# Shaping a minibinder against Ala-tRNA(Pro) hydrolase

The target is Ala-tRNA(Pro) hydrolase from Celerinatantimonas, or possibly one domain of it. The site of interest is made mostly of loops, with some helix and a little strand, and mixes nonpolar side chains with polar and charged ones.

Target sequence: MNQYDPFLEKRQCIAGALATLNISYQCYQHPPLANCHQADELSLVREGTRIKTLFLQDNPGKRHFLLVVPGHIHVDLKQLAKNNLTKRLGFASARRLHKYLNLTPGSVSPLGVIFDKDQKVELWIEQNLWQDAKALQCHPGDNRQTWVIDKNDLERFFHWSDHEFKLVSLNE

The binder is a helical miniprotein of 71 residues, which begins without a reliable placement on the target.

Starting sequence: MRRRRDIPPGSPAGRLYRRLRREQKAVERVLDDLARRLSRTRSSAEEARLSAAQLEATEVFHRIDAAIRRL

Structures and outcomes alike are computed rather than measured, so even a plausible effect on binding remains a prediction. Each step mutates the baseline, meaning the best design so far, and is compared with it. Residues belong to the binder unless identified as the target's.

## 1. E28R and E47D

Up, down, or flat: predicted binding after E28R and E47D?

Down. The mutations reverse a charge on helix 2 and shorten an acidic side chain on helix 3. Neither design docks convincingly, so there are no dependable contacts to explain the drop. The starting design remains the baseline.

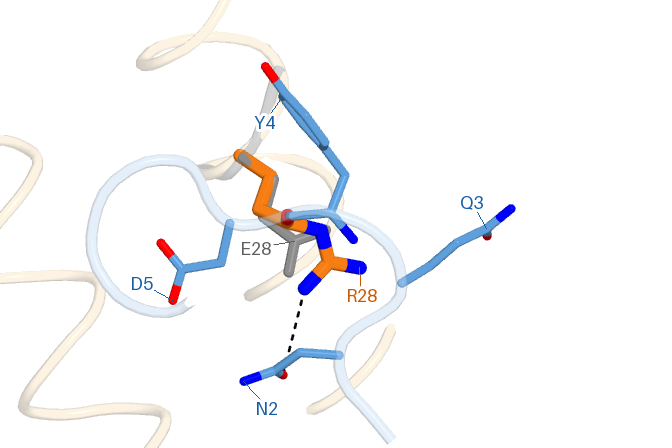
E28R near target N2, Q3, Y4 and D5, with the old binder laid onto the new pose (old side chain gray, new one orange, target residues blue). Here and below, any dashes link polar atoms that lie close in one sampled model; the discussion ignores those that don't recur across predictions.

## 2. D32L, A48F and H62S

How is modelled binding affected by D32L, A48F and H62S?

Negatively. Helix 2 trades an acid for leucine, while helix 3 gains a phenylalanine and swaps histidine for a small serine. Despite the added hydrophobic surface, the binder's placement stays uncertain and the cause cannot be traced. None of the three is kept.

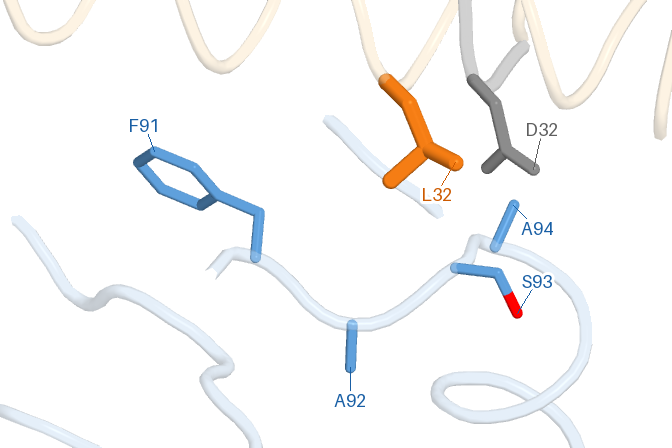
D32L beside target F91, A92, S93 and A94.

## 3. D32A, D65W and R69F

How would you characterise the effect of D32A, D65W and R69F?

Unfavourable: predicted binding suffers. Charged residues give way to alanine on helix 2 and large aromatics near the end of helix 3. Again there is no trustworthy interface to interpret, and the baseline stands.

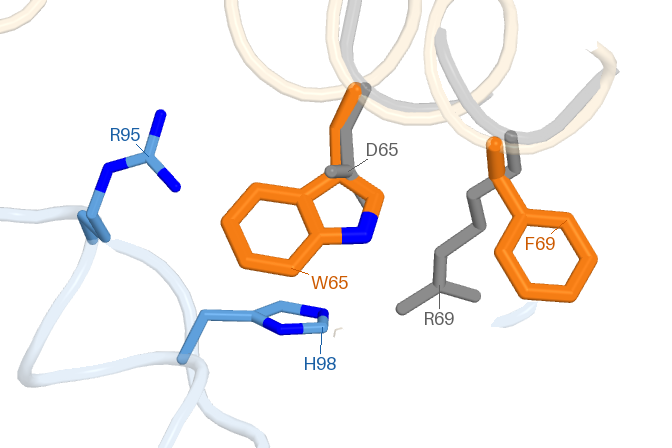
D65W and R69F near target R95 and H98, with the old binder laid onto the new pose.

## 4. L55Y and T58A

Is binding expected to go up, down, or stay flat after L55Y and T58A?

Up, by a lot. The binder now takes a well-defined position. On helix 3, Y55 rests against target F7, P32 and R144 and hydrogen-bonds to that arginine, while A58 fits against target F7 and T104.

A broad ring and a small side chain one turn apart plausibly let the helix sit close, though their contributions cannot be separated here. Both mutations enter the baseline.

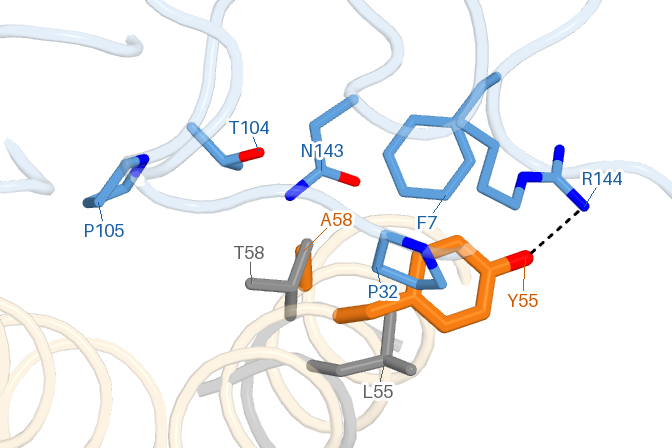
L55Y and T58A among target F7, P32, T104, P105 and R144.

## 5. S39R

How does S39R affect predicted binding?

Positively, and strongly so. S39 on helix 2 makes no lasting contact, whereas R39 lies against target F91. Arginine's length and flat guanidinium group suit an aromatic neighbour beyond serine's reach, which may give helix 2 an anchor. E47 also gains a hydrogen bond to the backbone of target Q38. S39R is carried forward.

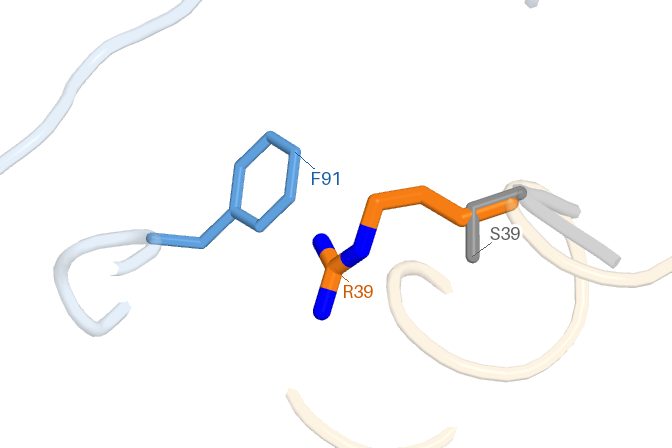
S39R next to target F91.

## 6. S51V and E59G

What is the effect of S51V and E59G?

Neutral: computed binding is essentially unaltered. On helix 3, position 51 exchanges a hydrogen bond to target Q38 for nonpolar contact with target P32, L33 and A34. E59 leans on target P6, which glycine only grazes. L38 also loses contact with target A34, and E47 its bond to the target Q38 backbone. Gains and losses may cancel, and the baseline is unchanged.

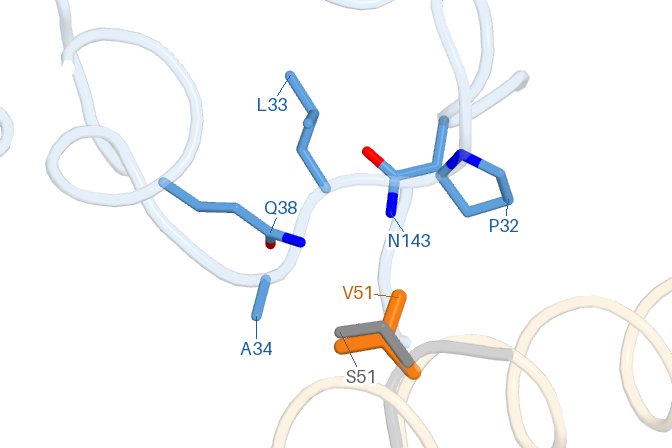
S51V among target P32, L33, A34 and Q38.

## 7. E28Q, D32S and E47Q

Up, down, or flat: modelled binding after E28Q, D32S and E47Q?

Sharply down. In the baseline, E28 lies against target R95, and D32 touches target S93 and hydrogen-bonds to the target A94 backbone. E47 bonds to target N35, H37 and Q38. With all three acids neutralised, the binder no longer docks reliably. At least one probably helps position it, but this step cannot say which. The mutations are dropped.

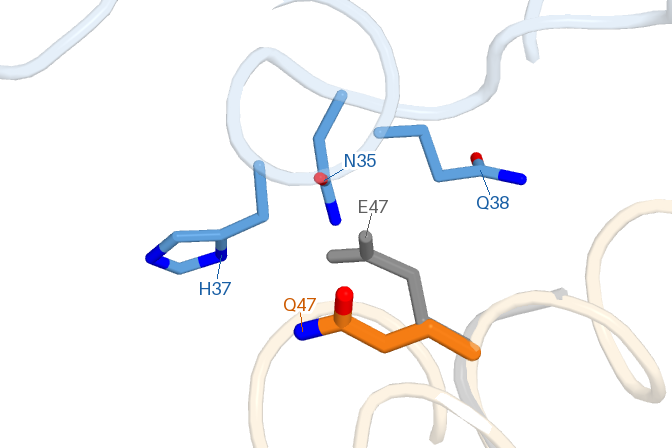
E47Q near target N35, H37 and Q38, with the variant laid onto the earlier design's pose.

## 8. E59G

How is predicted binding affected by E59G alone?

It isn't, really. Glutamate's contact with target P6 dwindles to a faint brush against target P6 and F7. That contact appears to contribute little, in agreement with step 6. The baseline keeps E59.

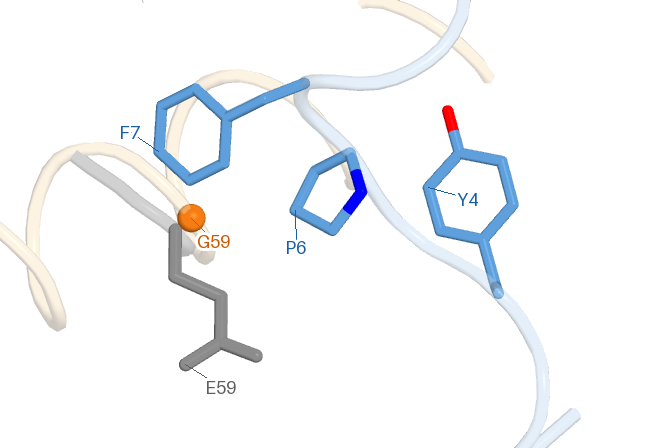
E59G beside target Y4, P6 and F7.

## 9. E47F and Y55L

How would you describe the effect of E47F and Y55L?

Unfavourable: binding is predicted to weaken. F47 still touches target N35, but its ring cannot reproduce glutamate's hydrogen bonds to that stretch of the target. L55 keeps tyrosine's neighbours, target F7, P32 and R144, without the bond to the arginine. L38 and S51 lose contacts too. Lost polar interactions or a poorer fit by leucine could be responsible. Neither mutation is kept.

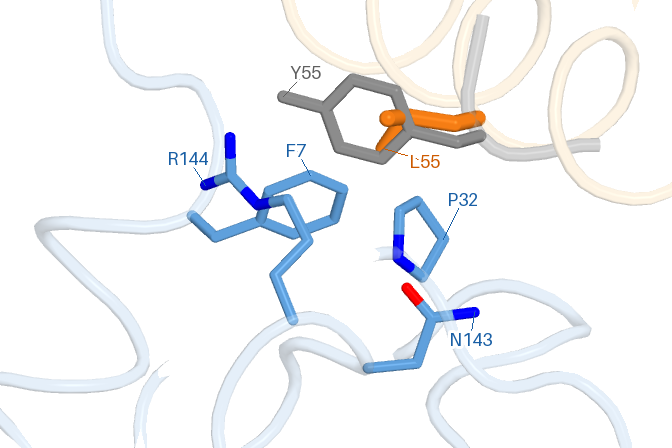
Y55L among target F7, P32, N143 and R144.

## 10. E28R and R63G

Does computed binding go up, down, or stay flat after E28R and R63G?

Far down. Position 28 on helix 2 still meets target R95, and now target A94, but brings a positive charge to that arginine. On helix 3, glycine gives up most of R63's contact with target Y4. The binder shifts, and L31 leaves target A94. Charge repulsion is a reasonable suspect, as is glycine's tendency to loosen a helix. The baseline stays.

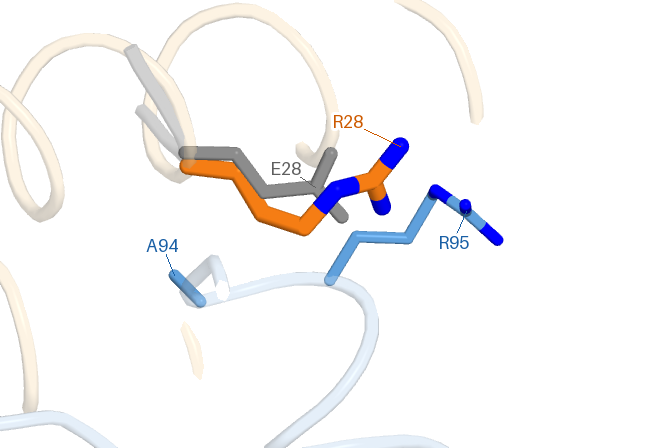
E28R next to target A94 and R95.

## 11. K25D, E28A and H62Q

How do K25D, E28A and H62Q affect expected binding?

Positively. K25 has no consistent partner, but D25 forms a salt bridge with target R95. A28 gives up glutamate's contact with that arginine, and Q24 now hydrogen-bonds to it. On helix 3, H62 touches target P6, F7, K10 and T104, while Q62 stays against target F7 and T104 and hydrogen-bonds to target K10.

D65 also settles against target H98, although L38 and E47 lose some contacts. Better polar pairing probably outweighs those losses, with no single mutation shown to be the cause. All three join the baseline.

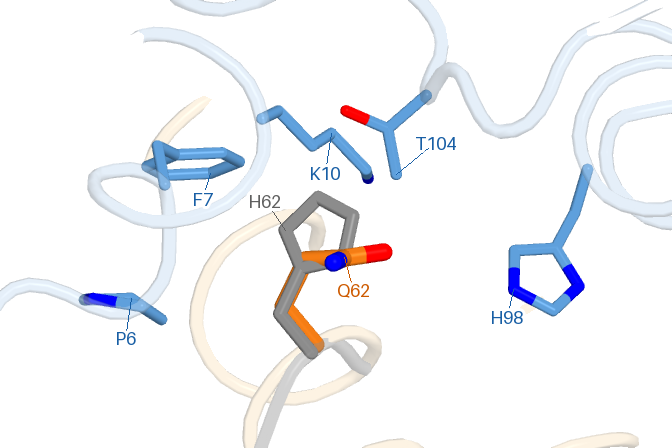
H62Q among target P6, F7, K10, H98 and T104.

## 12. R21K and D32S

What effect do R21K and D32S have?

A very unfavourable one: modelled binding suffers badly. On helix 2, K21 avoids R21's close approach to the like-charged target R95, which in principle should help. S32 keeps the hydrogen bond to the target A94 backbone but loses contact with target S93. Q24 parts from target R95 and L31 from target A94, while L38, E47 and S51 gain contacts.

D32S also features in the steep decline of step 7, suggesting that aspartate helps seat helix 2, though neither step isolates it. Both mutations are discarded.

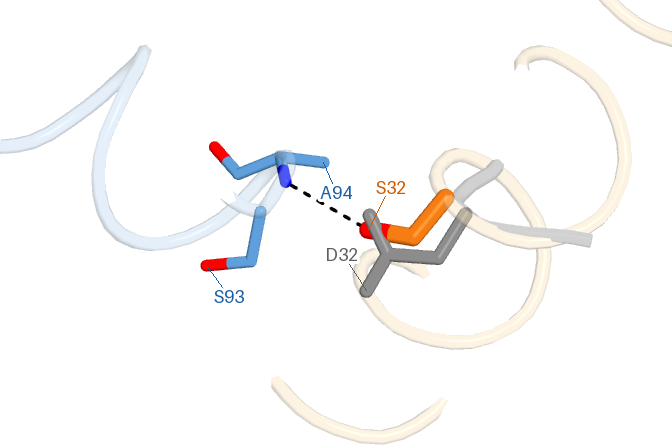
D32S beside target S93 and A94.

## 13. R39Q and Q62F

Up, down, or flat: predicted binding after R39Q and Q62F?

Down. Q39 still reaches target F91, but offers its ring no positive charge. F62 spreads across target F7, K10, H98, L103 and T104, giving up the hydrogen bond to the lysine, and D65 sits less closely against target H98. The wider contact, even with gains elsewhere, apparently fails to replace the chemistry removed. The baseline holds.

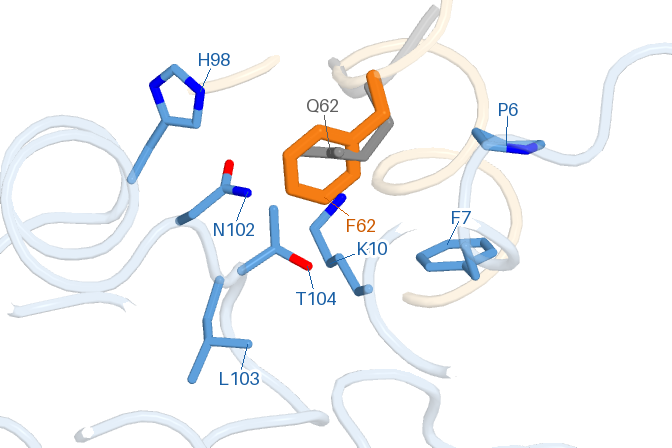
Q62F among target F7, K10, H98, L103 and T104.

## 14. L31H, A52G and Q62G

How is computed binding affected by L31H, A52G and Q62G?

Very negatively. In the baseline, L31 nestles against target A94 and P105, A52 meets target L33, and Q62 engages target F7, K10 and T104. The variant has no dependable placement. A polar ring in a nonpolar spot, plus two glycines that strip contacts and may destabilise helix 3, could all contribute. None is carried forward.

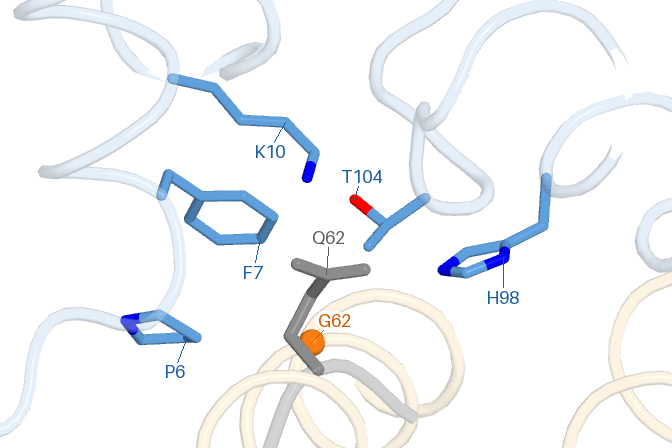
Q62G near target P6, F7, K10, H98 and T104.

## 15. F61E

How would you characterise the effect of F61E?

Strongly unfavourable: predicted binding falls steeply. F61 on helix 3 lies against target H98 and T104, and this mutation alone leaves the binder without a convincing docked position. The likely reason is that glutamate removes a hydrophobic surface and brings a charge that is costly to bury. F61 stays.

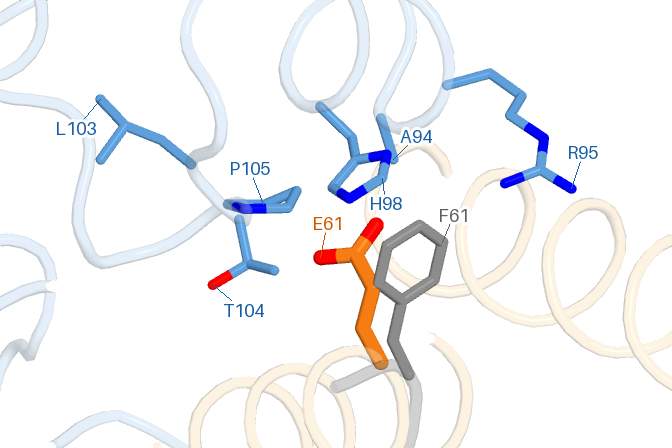
F61E near target H98, L103, T104 and P105, with the variant laid onto the earlier design's pose.

## 16. S51A, F61M and D65T

Is modelled binding up, down, or flat after S51A, F61M and D65T?

Down. All three lie on helix 3, where position 51 hardly meets the target before or after. M61 retains contact with target H98 and T104, and T65 still hydrogen-bonds to that histidine, so the direct contacts explain little. Elsewhere, Q24 loses target R95 and Q62 loses target T104, while A28 and L31 gain contacts, hinting at a subtly altered fit. The baseline is retained.

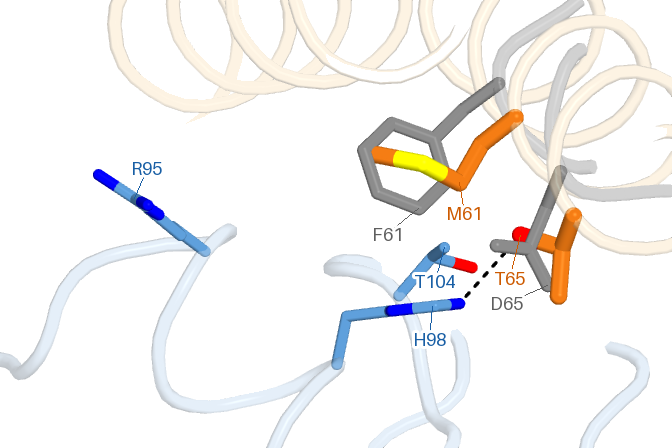
F61M and D65T beside target R95, H98 and T104.

## 17. Y55F

How is predicted binding affected by Y55F?

Hardly at all. Both rings sit against target F7, P32 and R144, and R63 picks up a contact with target P6. The tyrosine's hydrogen bond from step 4 is already absent in this baseline, so its hydroxyl seems dispensable. Y55 is kept.

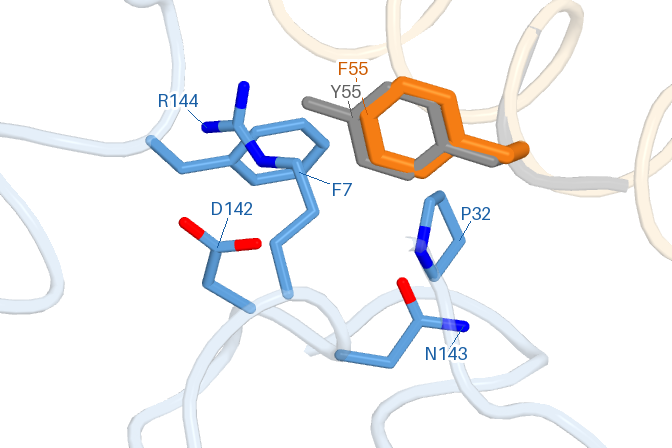
Y55F among target F7, P32, D142, N143 and R144.

## What does this target want from a binder?

The best design overall comes from step 11. It carries K25D, E28A, S39R, L55Y, T58A and H62Q, and is predicted to bind far better than the start.

Final sequence: MRRRRDIPPGSPAGRLYRRLRREQDAVARVLDDLARRLRRTRSSAEEARLSAAQYEAAEVFQRIDAAIRRL

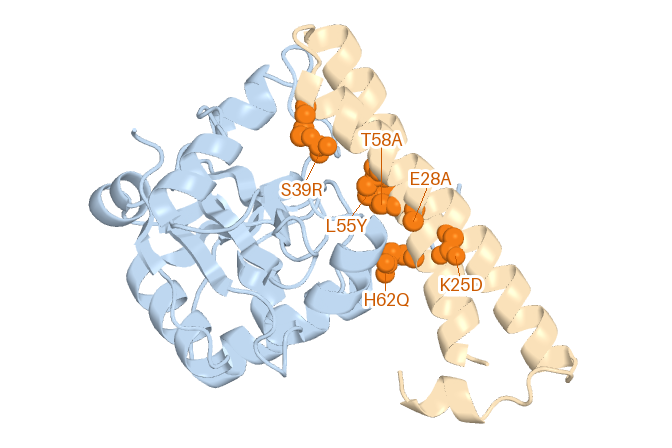
The final complex, with the target pale blue, the binder pale orange and side chains that differ from the start as orange spheres.

On helix 3, the predictions favour tyrosine or phenylalanine at 55, against target F7, P32 and R144, together with a small alanine at 58. They also favour phenylalanine at 61, against target H98 and T104. Polar pairs border this patch in the model: Q62 with target K10, D65 with target H98, and R69 with target E9.

On helix 2, they favour arginine at 39 beside target F91, leucine at 31 against target A94 and P105, and aspartate at 32 by target S93 and A94. Target R95 is met by an acid at 25 and a hydrogen-bonding glutamine at 24. Single mutations support R39 and F61 most directly, while the other preferences rest largely on grouped mutations or modelled contacts.

The side chain at 59 and the hydroxyl at 55 appear to matter little. The predictions argue clearly against an acid at 61. More tentatively, they discourage a positive charge at 28, serine at 32, a polar ring at 31, glycine at 52, 62 or 63, and trading the hydrogen-bonding residues at 47 or 62 for aromatic bulk.